Engineer: Which surface does this antibody Fv cover on its target, a helix-turn-helix transcriptional regulator from Liquorilactobacillus?

Target: MNDIKDNEKFDIASARVKAKLTQEQMSKRLGMSKRTYIKYEKGENFLRIDKAWKLAEICNIPFDRIIFFKGYYTSSVVKEPVTE

Starting design: VH: QVQLVQSGAEVKKPGSSVKVSCKASGGDLSNSGIGWVRQAPGQGLEWVGSVLTFAGKANYARKFQGRVTITADKSSNIAYMELTSLRFEDTAVYYCARTVFIYSVSIGGRFYPVMDVWGQGTTVTVSS VL: QSALTQPPSASGSPGQSVTISCTGTYNDVRYINVISWYQQHAGKVPKLMIFEVSKRPSGVPDRFSGSKSGNTASLTVSGLQAEDEADYYCSSAPGVLGPVVFGGGTKLTVL

Folding the sequences together gives this model.
């Protein structure tokens, strides 16, 4: 079991780094190009839930502990990303 | 547009099992879930359980844990709910509902399920 | 057991506004932040009317609106019409695998 505290949250990038994977390695495991994957880490595109679920499994992080949309991961405020 | 068609009505004896099917047409379930909700005569809606079709993971209401199995077959676009050790109080209409997942800041930046398309319902009657 | 409490009934005359409440009995406000509302006419299947407290799916008239205050979500039906007579259920599920909770339902009668 990974050393994950009950309320610890990750964004996509920090989840990958905790799993000790490069962007190239993660993109390959998710079945996409590195360029496409990087857009998800930057919040430029939105992961489909099947890919988001697979990312959590690859990282061995509970799905509910990952924030999949960048742009509101400050220490004090979580804001909804622009999805529409 | 996705439509859900459920198997026909069932009359069962106490102690037996029922398996209800829910077939999606007009789309696939590859990035959706299927939730199962029942409604006893004159009563409200009660969640039975759900399955994530893309992961094959299911979760059940505590009251049904151990008696219900919910599965999905992505290749055929059919989900199933099997309820065992039937009792008279299991008499109800059983709905399947397609679940879409919406990202919400309001719950800490997580996905949550919404049941946007409902099947026609399957009446299960448990009588001796 | 339901973590969401609704009044069993509500009524109003055509053209009036009616508000149906949905109060969390659970001490977890995350349930209230993702409330959905379903309409069910007698003998029919439920229909999603509101999600995430106040968002309307395409095709739902804007006379159906949602709000929250504290641990209570509200569905307001303005300009009541005869076809609004139905049962209304609030629901919440803060995770992708639930648990999904429904309120007990409110029977709305149009007088």
């Amino acid at each position: 079991m990974n050393d994950i505290k009950d309320n610890e949250k990750f964004d996509i990038a920090s989840a990958r780094v905790k799993a000790k994977l490069t962007q190239e390695q993660m993109s390959k495991r998710l079945g996409m190009s590195k360029r496409t994957y990087i857009k998800y880490e930057k919040g430029e595109n939105f992961l489909r839930i099947d890919k988001a679920w697979k990312l959590a499994e690859i990282c061995n992080i509970p799905f509910d502990r990952i924030i999949f949309f960048k742009g509101y991961y400050t220490s004090s405020v979580v804001k909804e990303p622009v999805t529409e | 547009q996705v439509q859900l068609v459920q198997s026909g009505a069932e009359v069962k004896k106490p102690g037996s099992s029922v398996k209800v099917s829910c077939k999606a047409s007009g789309g696939d379930l590859s990035n959706s879930g299927i939730g199962w909700v029942r409604q006893a005569p004159g009563q409200g809606l009660e969640w039975v359980g759900s399955v994530l079709t893309f992961a094959g993971k299911a979760n059940y209401a505590r009251k049904f844990q151990g008696r219900v199995t919910i599965t999905a077959d992505k290749s055929s676009n059919i989900a199933y709910m099997e309820l065992t050790s039937l009792r008279f109080e299991d008499t109800a209409v059983y709905y399947c509902a397609r679940t879409v997942f919406i990202y919400s800041v309001s719950i800490g930046g997580r996905f949550y399920p919404v049941m946007d398309v409902w099947g026609q319902g399957t009446t299960v009657t448990v009588s001796s | 057991q339901s973590a969401l409490t609704q009044p069993p009934s509500a009524s109003g005359s055509p053209g009036q506004s009616v508000t149906i409440s949905c109060t969390g009995t659970y001490n977890d406000v995350r349930y209230i932040n993702v409330i959905s509302w379903y309409q069910q006419h007698a003998g029919k299947v439920p229909k999603l009317m509101i999600f995430e407290v106040s968002k309307r799916p395409s095709g739902v008239p804007d006379r159906f609106s949602g709000s929250k205050s504290g641990n209570t979500a509200s569905l307001t039906v303005s300009g009541l019409q005869a076809e609004d007579e139905a049962d209304y259920y609030c629901s919440s599920a803060p995770g992708v695998l639930g648990p999904v909770v429904f309120g007990g339902g409110t029977k709305l009668t149009v007088l």

Analyst: A largely hydrophobic patch of helix and loop. Heavy-chain L52, F54 and A55 gather around target W53, heavy-chain F101, Y103 and F111 together cover target I49, F63, F68 and F69, and light-chain V96 meets target F63. Numbering is sequential along each chain. All structures and binding outcomes here are predicted, not measured.

Engineer: Is the design with heavy-chain F to L at position 101 worse at binding than its parent, the best design so far?

Analyst: Yes, it's predicted to be worse. This CDR-H3 residue still rests on target I49, but the pose moves and heavy-chain F111 loses target F68. The larger ring may help position the loop.

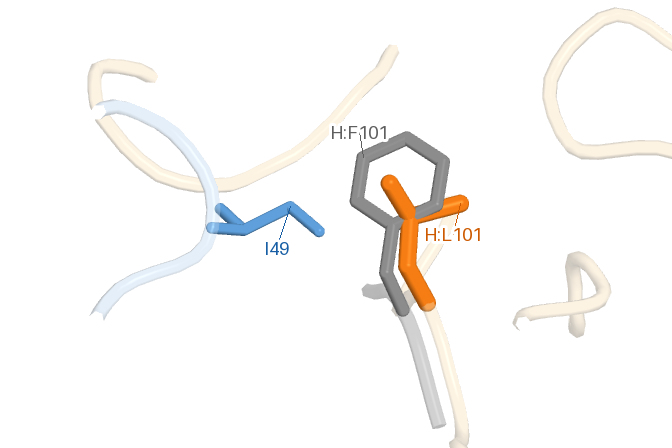
Heavy-chain F to L at position 101 beside target I49, with the old side chain gray, the new one orange and the target blue. Only one of the repeated predictions is pictured each time, with dashes for its possible hydrogen bonds; the text goes by what most predictions agree on, which may be fewer bonds.

Engineer: Does heavy-chain V to L at position 105 make binding tighter or looser?

Analyst: Tighter in the prediction, so this becomes the parent. The valine, in CDR-H3, has no consistent contact, whereas leucine grazes target F69 and G71. The binder also shifts, taking heavy-chain R110 away from the similarly positive target K9. Longer reach and less repulsion could both contribute.

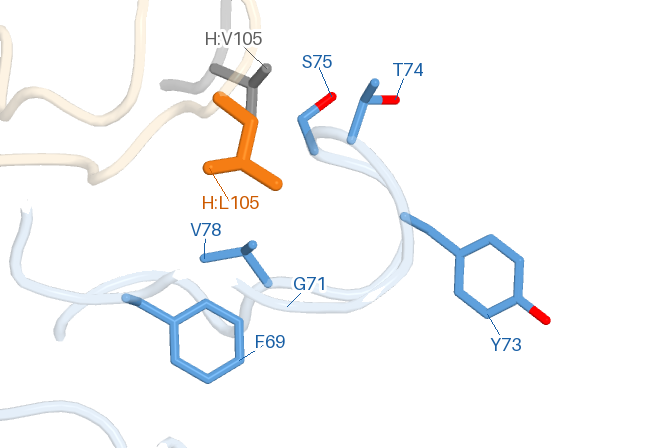
Heavy-chain V to L at position 105 near target F69 and G71, with the old binder overlaid on the new pose.

Engineer: Does heavy-chain L to R at position 105 sacrifice binding strength?

Analyst: Yes, computed strength falls. Arginine lies against target F69, but the altered pose returns heavy-chain R110 to target K9. That repulsion, or the added charge itself, may outweigh the closer packing.

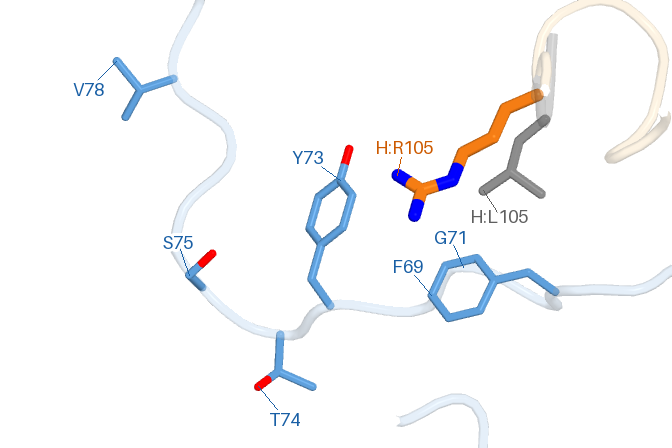
Heavy-chain L to R at position 105, with target F69 and G71.

Engineer: Is heavy-chain S to R at position 30 worse than the parent?

Analyst: No, they're predicted to be comparable. In CDR-H1, serine brushes target R48 and D50. Arginine, in a changed pose, only brushes D50 and forms no salt bridge, so its charge seems to go unused.

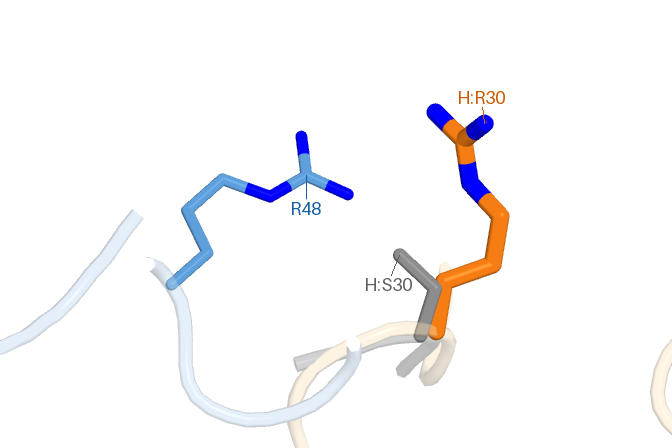
Heavy-chain S to R at position 30, with target R48.

Engineer: With heavy-chain F to D at position 111, is the hold tighter or looser?

Analyst: Far looser, as modelled. The CDR-H3 phenylalanine nestles among target I49, F63 and F68. The aspartate design can't be placed reliably, so its contacts are unknown, but burying a charge among those hydrophobic residues would probably be costly.

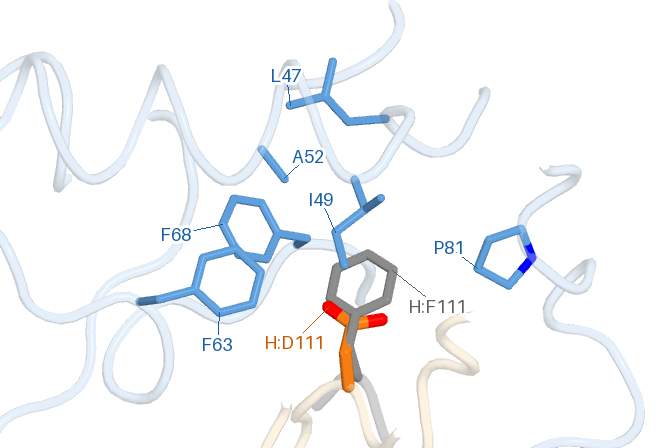
Heavy-chain F to D at position 111, overlaid on the parent's pose, with target I49, F63 and F68.

Engineer: Does heavy-chain N to D at position 31 cost binding strength?

Analyst: No, predicted strength is preserved, and the parent stays. This CDR-H1 residue trades a hydrogen bond to target R48 for a salt bridge with target K79. In the new pose, heavy-chain V100 meets target K79 and P81, but heavy-chain R98 also nears that positive lysine. The gains and losses may cancel.

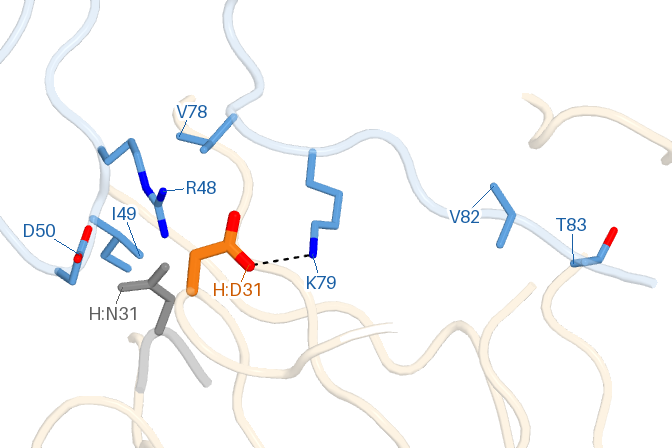
Heavy-chain N to D at position 31, with target R48 and K79.

Engineer: Is the design with heavy-chain F to A at position 101 a poorer binder?

Analyst: Yes, far poorer in the prediction, with no dependable pose. Alanine removes the ring that covers target I49. Together with the milder loss for leucine, this suggests the position needs hydrophobic bulk.

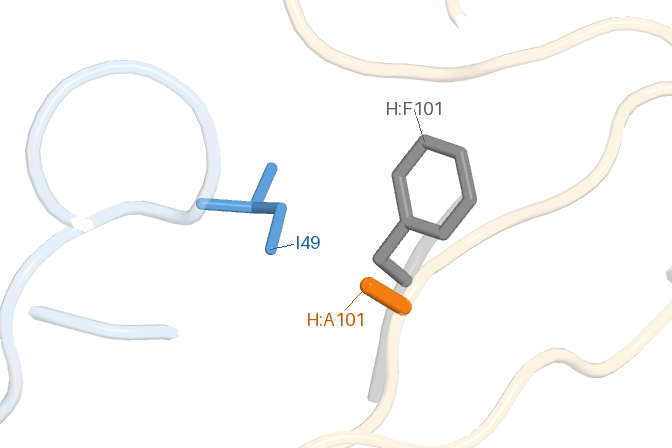
Heavy-chain F to A at position 101, with target I49.

Engineer: Does heavy-chain N to Y at position 31 tighten or loosen binding?

Analyst: Neither; it's expected to bind about as well, so asparagine stays. Tyrosine keeps the hydrogen bond to target R48 and leans on target R48 and D50. The pose adjusts, bringing light-chain V96 onto target W53 but heavy-chain R110 near target K9, which may offset the added packing.

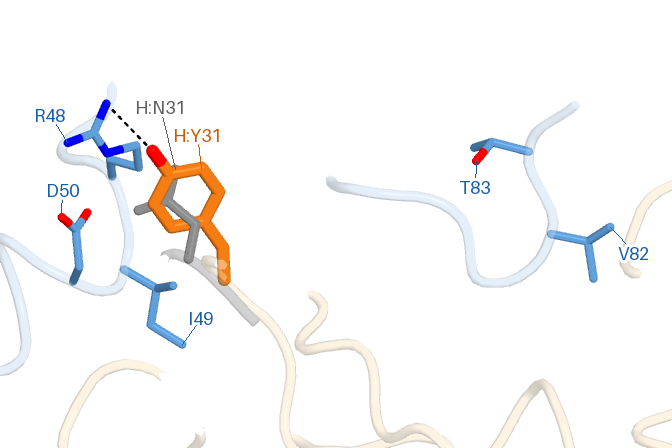
Heavy-chain N to Y at position 31, with target R48 and D50.

Engineer: Does heavy-chain F to L at position 111 give up strength?

Analyst: Yes, modelled binding weakens. Leucine keeps target I49 and F63 but misses F68. As the binder resettles, heavy-chain Y103 exchanges a hydrogen bond to the target backbone at F69 for one at L47, and heavy-chain R110 approaches target K9. Hydrophobicity without the ring's reach seems insufficient.

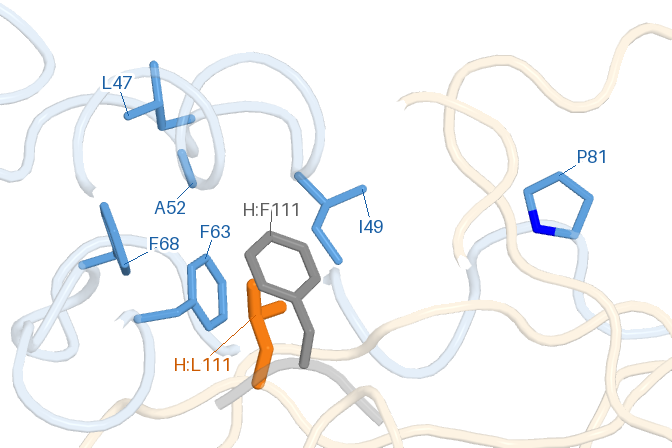
Heavy-chain F to L at position 111, with target I49, F63 and F68.

Engineer: Is light-chain V to L at position 96 worse than the parent?

Analyst: Yes, it's computed to be worse. This CDR-L3 residue keeps target F63 and adds target W53, but the pose changes and heavy-chain Y103 stops packing against target F68. Extra bulk here may displace contacts elsewhere.

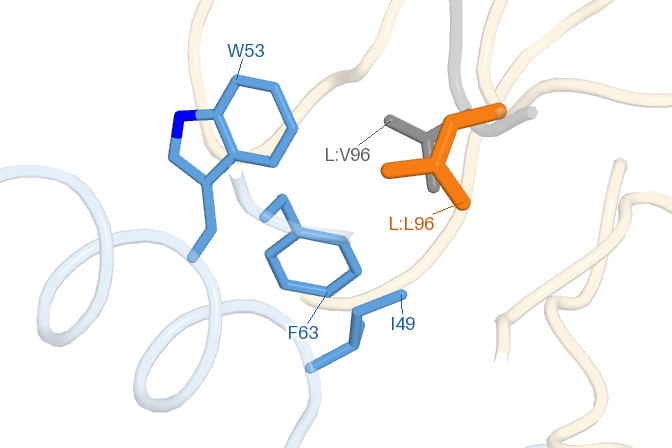
Light-chain V to L at position 96, with target W53 and F63.

Engineer: Does the design with heavy-chain F to Y at position 111 bind more tightly or more loosely?

Analyst: More loosely, by prediction. In a shifted pose, tyrosine retains target I49, F63 and F68, adds A52, and hydrogen-bonds to the backbone of target L47. Those contacts don't explain the loss, though burying a hydroxyl may cost more than its bond repays.

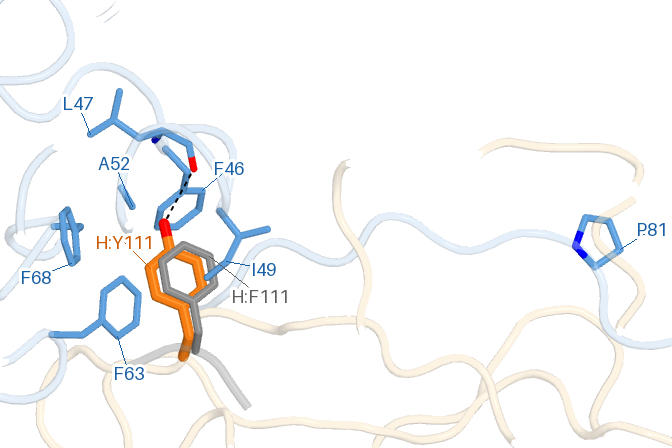
Heavy-chain F to Y at position 111, with target L47, I49, A52, F63 and F68.

Engineer: Does heavy-chain L to S at position 105 sacrifice strength?

Analyst: Yes, predicted strength drops. The pose moves, and serine has no lasting contact to replace leucine's light touch on target F69 and G71. With valine and arginine also trailing leucine, the position appears to prefer both length and nonpolar character.

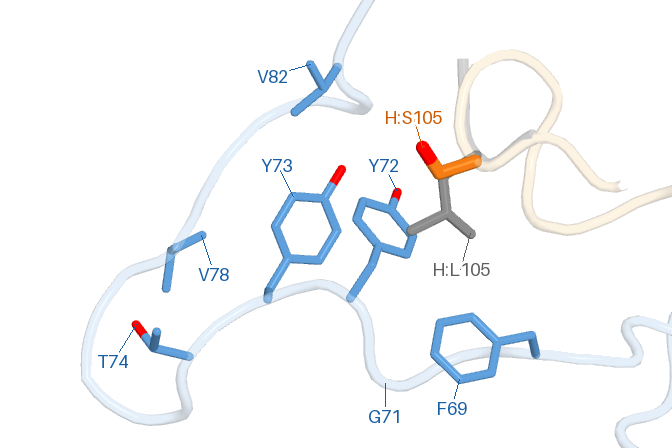
Heavy-chain L to S at position 105, with target F69 and G71.

Engineer: Is heavy-chain Y to L at position 103 worse for binding?

Analyst: No, it's predicted to be far better, and becomes the parent. This CDR-H3 swap gives up tyrosine's hydrogen bonds to the backbone of target F68 and F69, keeps the packing on both, and adds target F46. In the new pose, heavy-chain G109 bonds backbone to backbone with target F68 and F69, and heavy-chain F111 gains target A52. Leucine plausibly suits the aromatic cluster while letting the loop's own backbone take over the hydrogen bonding.

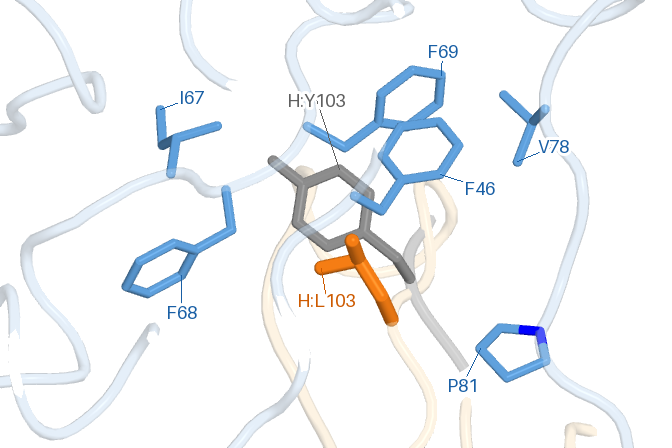
Heavy-chain Y to L at position 103, with target F46, F68 and F69.

Engineer: Does heavy-chain R to Q at position 110 cost strength?

Analyst: No, computed strength improves, and this swap is carried forward too. The parent's CDR-H3 arginine sits near target K9. Neutral glutamine removes that pairing of like charges and hydrogen-bonds to the backbone of target D64 and I66, while light-chain V96 gains target I49. Both the charge relief and the new bonds probably help.

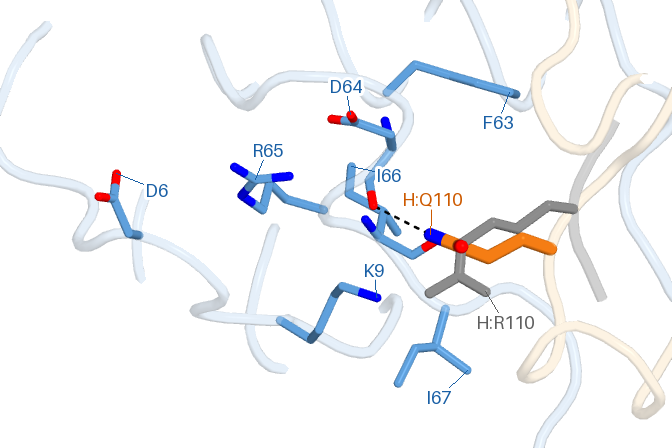
Heavy-chain R to Q at position 110, with target K9, D64 and I66.

Engineer: Is binding tighter or looser with heavy-chain F to E at position 111?

Analyst: Much looser, as predicted. Phenylalanine fits against target I49, A52, F63 and F68, while glutamate only skims target L47 and I49. Heavy-chain L103 also loses target F68, heavy-chain L105 loses target K70, and light-chain V96 loses target I49. As with aspartate, a charge seems ill suited to this hydrophobic pocket.

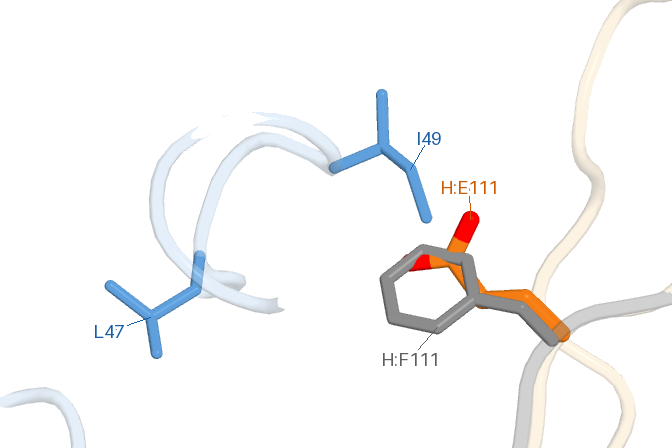
Heavy-chain F to E at position 111 near target L47 and I49, with the old binder overlaid on the new pose.

Engineer: Which design is best overall?

Analyst: The one with three heavy-chain swaps: V to L at position 105, Y to L at position 103 and R to Q at position 110. It's predicted to bind far better than the start, with a confidently modelled interface.

Final design: VH: QVQLVQSGAEVKKPGSSVKVSCKASGGDLSNSGIGWVRQAPGQGLEWVGSVLTFAGKANYARKFQGRVTITADKSSNIAYMELTSLRFEDTAVYYCARTVFILSLSIGGQFYPVMDVWGQGTTVTVSS VL: QSALTQPPSASGSPGQSVTISCTGTYNDVRYINVISWYQQHAGKVPKLMIFEVSKRPSGVPDRFSGSKSGNTASLTVSGLQAEDEADYYCSSAPGVLGPVVFGGGTKLTVL

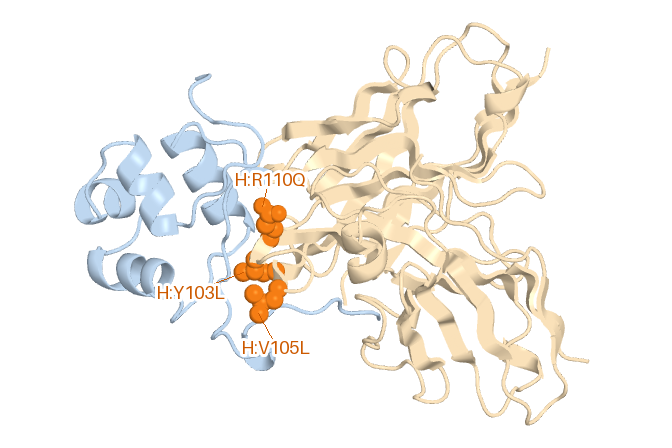
The whole final complex, with the target pale blue, the binder pale orange and the side chains that differ from the start as orange spheres.

Engineer: What does this target want from a binder?

Analyst: The predictions favor a hydrophobic core built on CDR-H3. Heavy-chain F101 covers target I49, and heavy-chain F111 fills the space among target I49, A52, F63 and F68; phenylalanine beats every replacement tried at both. Leucine suits heavy-chain positions 103 and 105, beside target F69. Heavy-chain G109 and a neutral, polar Q110 supply hydrogen bonds to the target backbone. Heavy-chain L52, F54 and A55 still cover target W53, though no swap tests them.

The predictions argue against charge or a hydroxyl at heavy-chain 111, smaller side chains there or at heavy-chain 101, positive charge near target K9, and enlarging light-chain V96 to leucine. The swaps at heavy-chain 30 and 31 make little difference, and added contacts alone don't assure better predicted binding.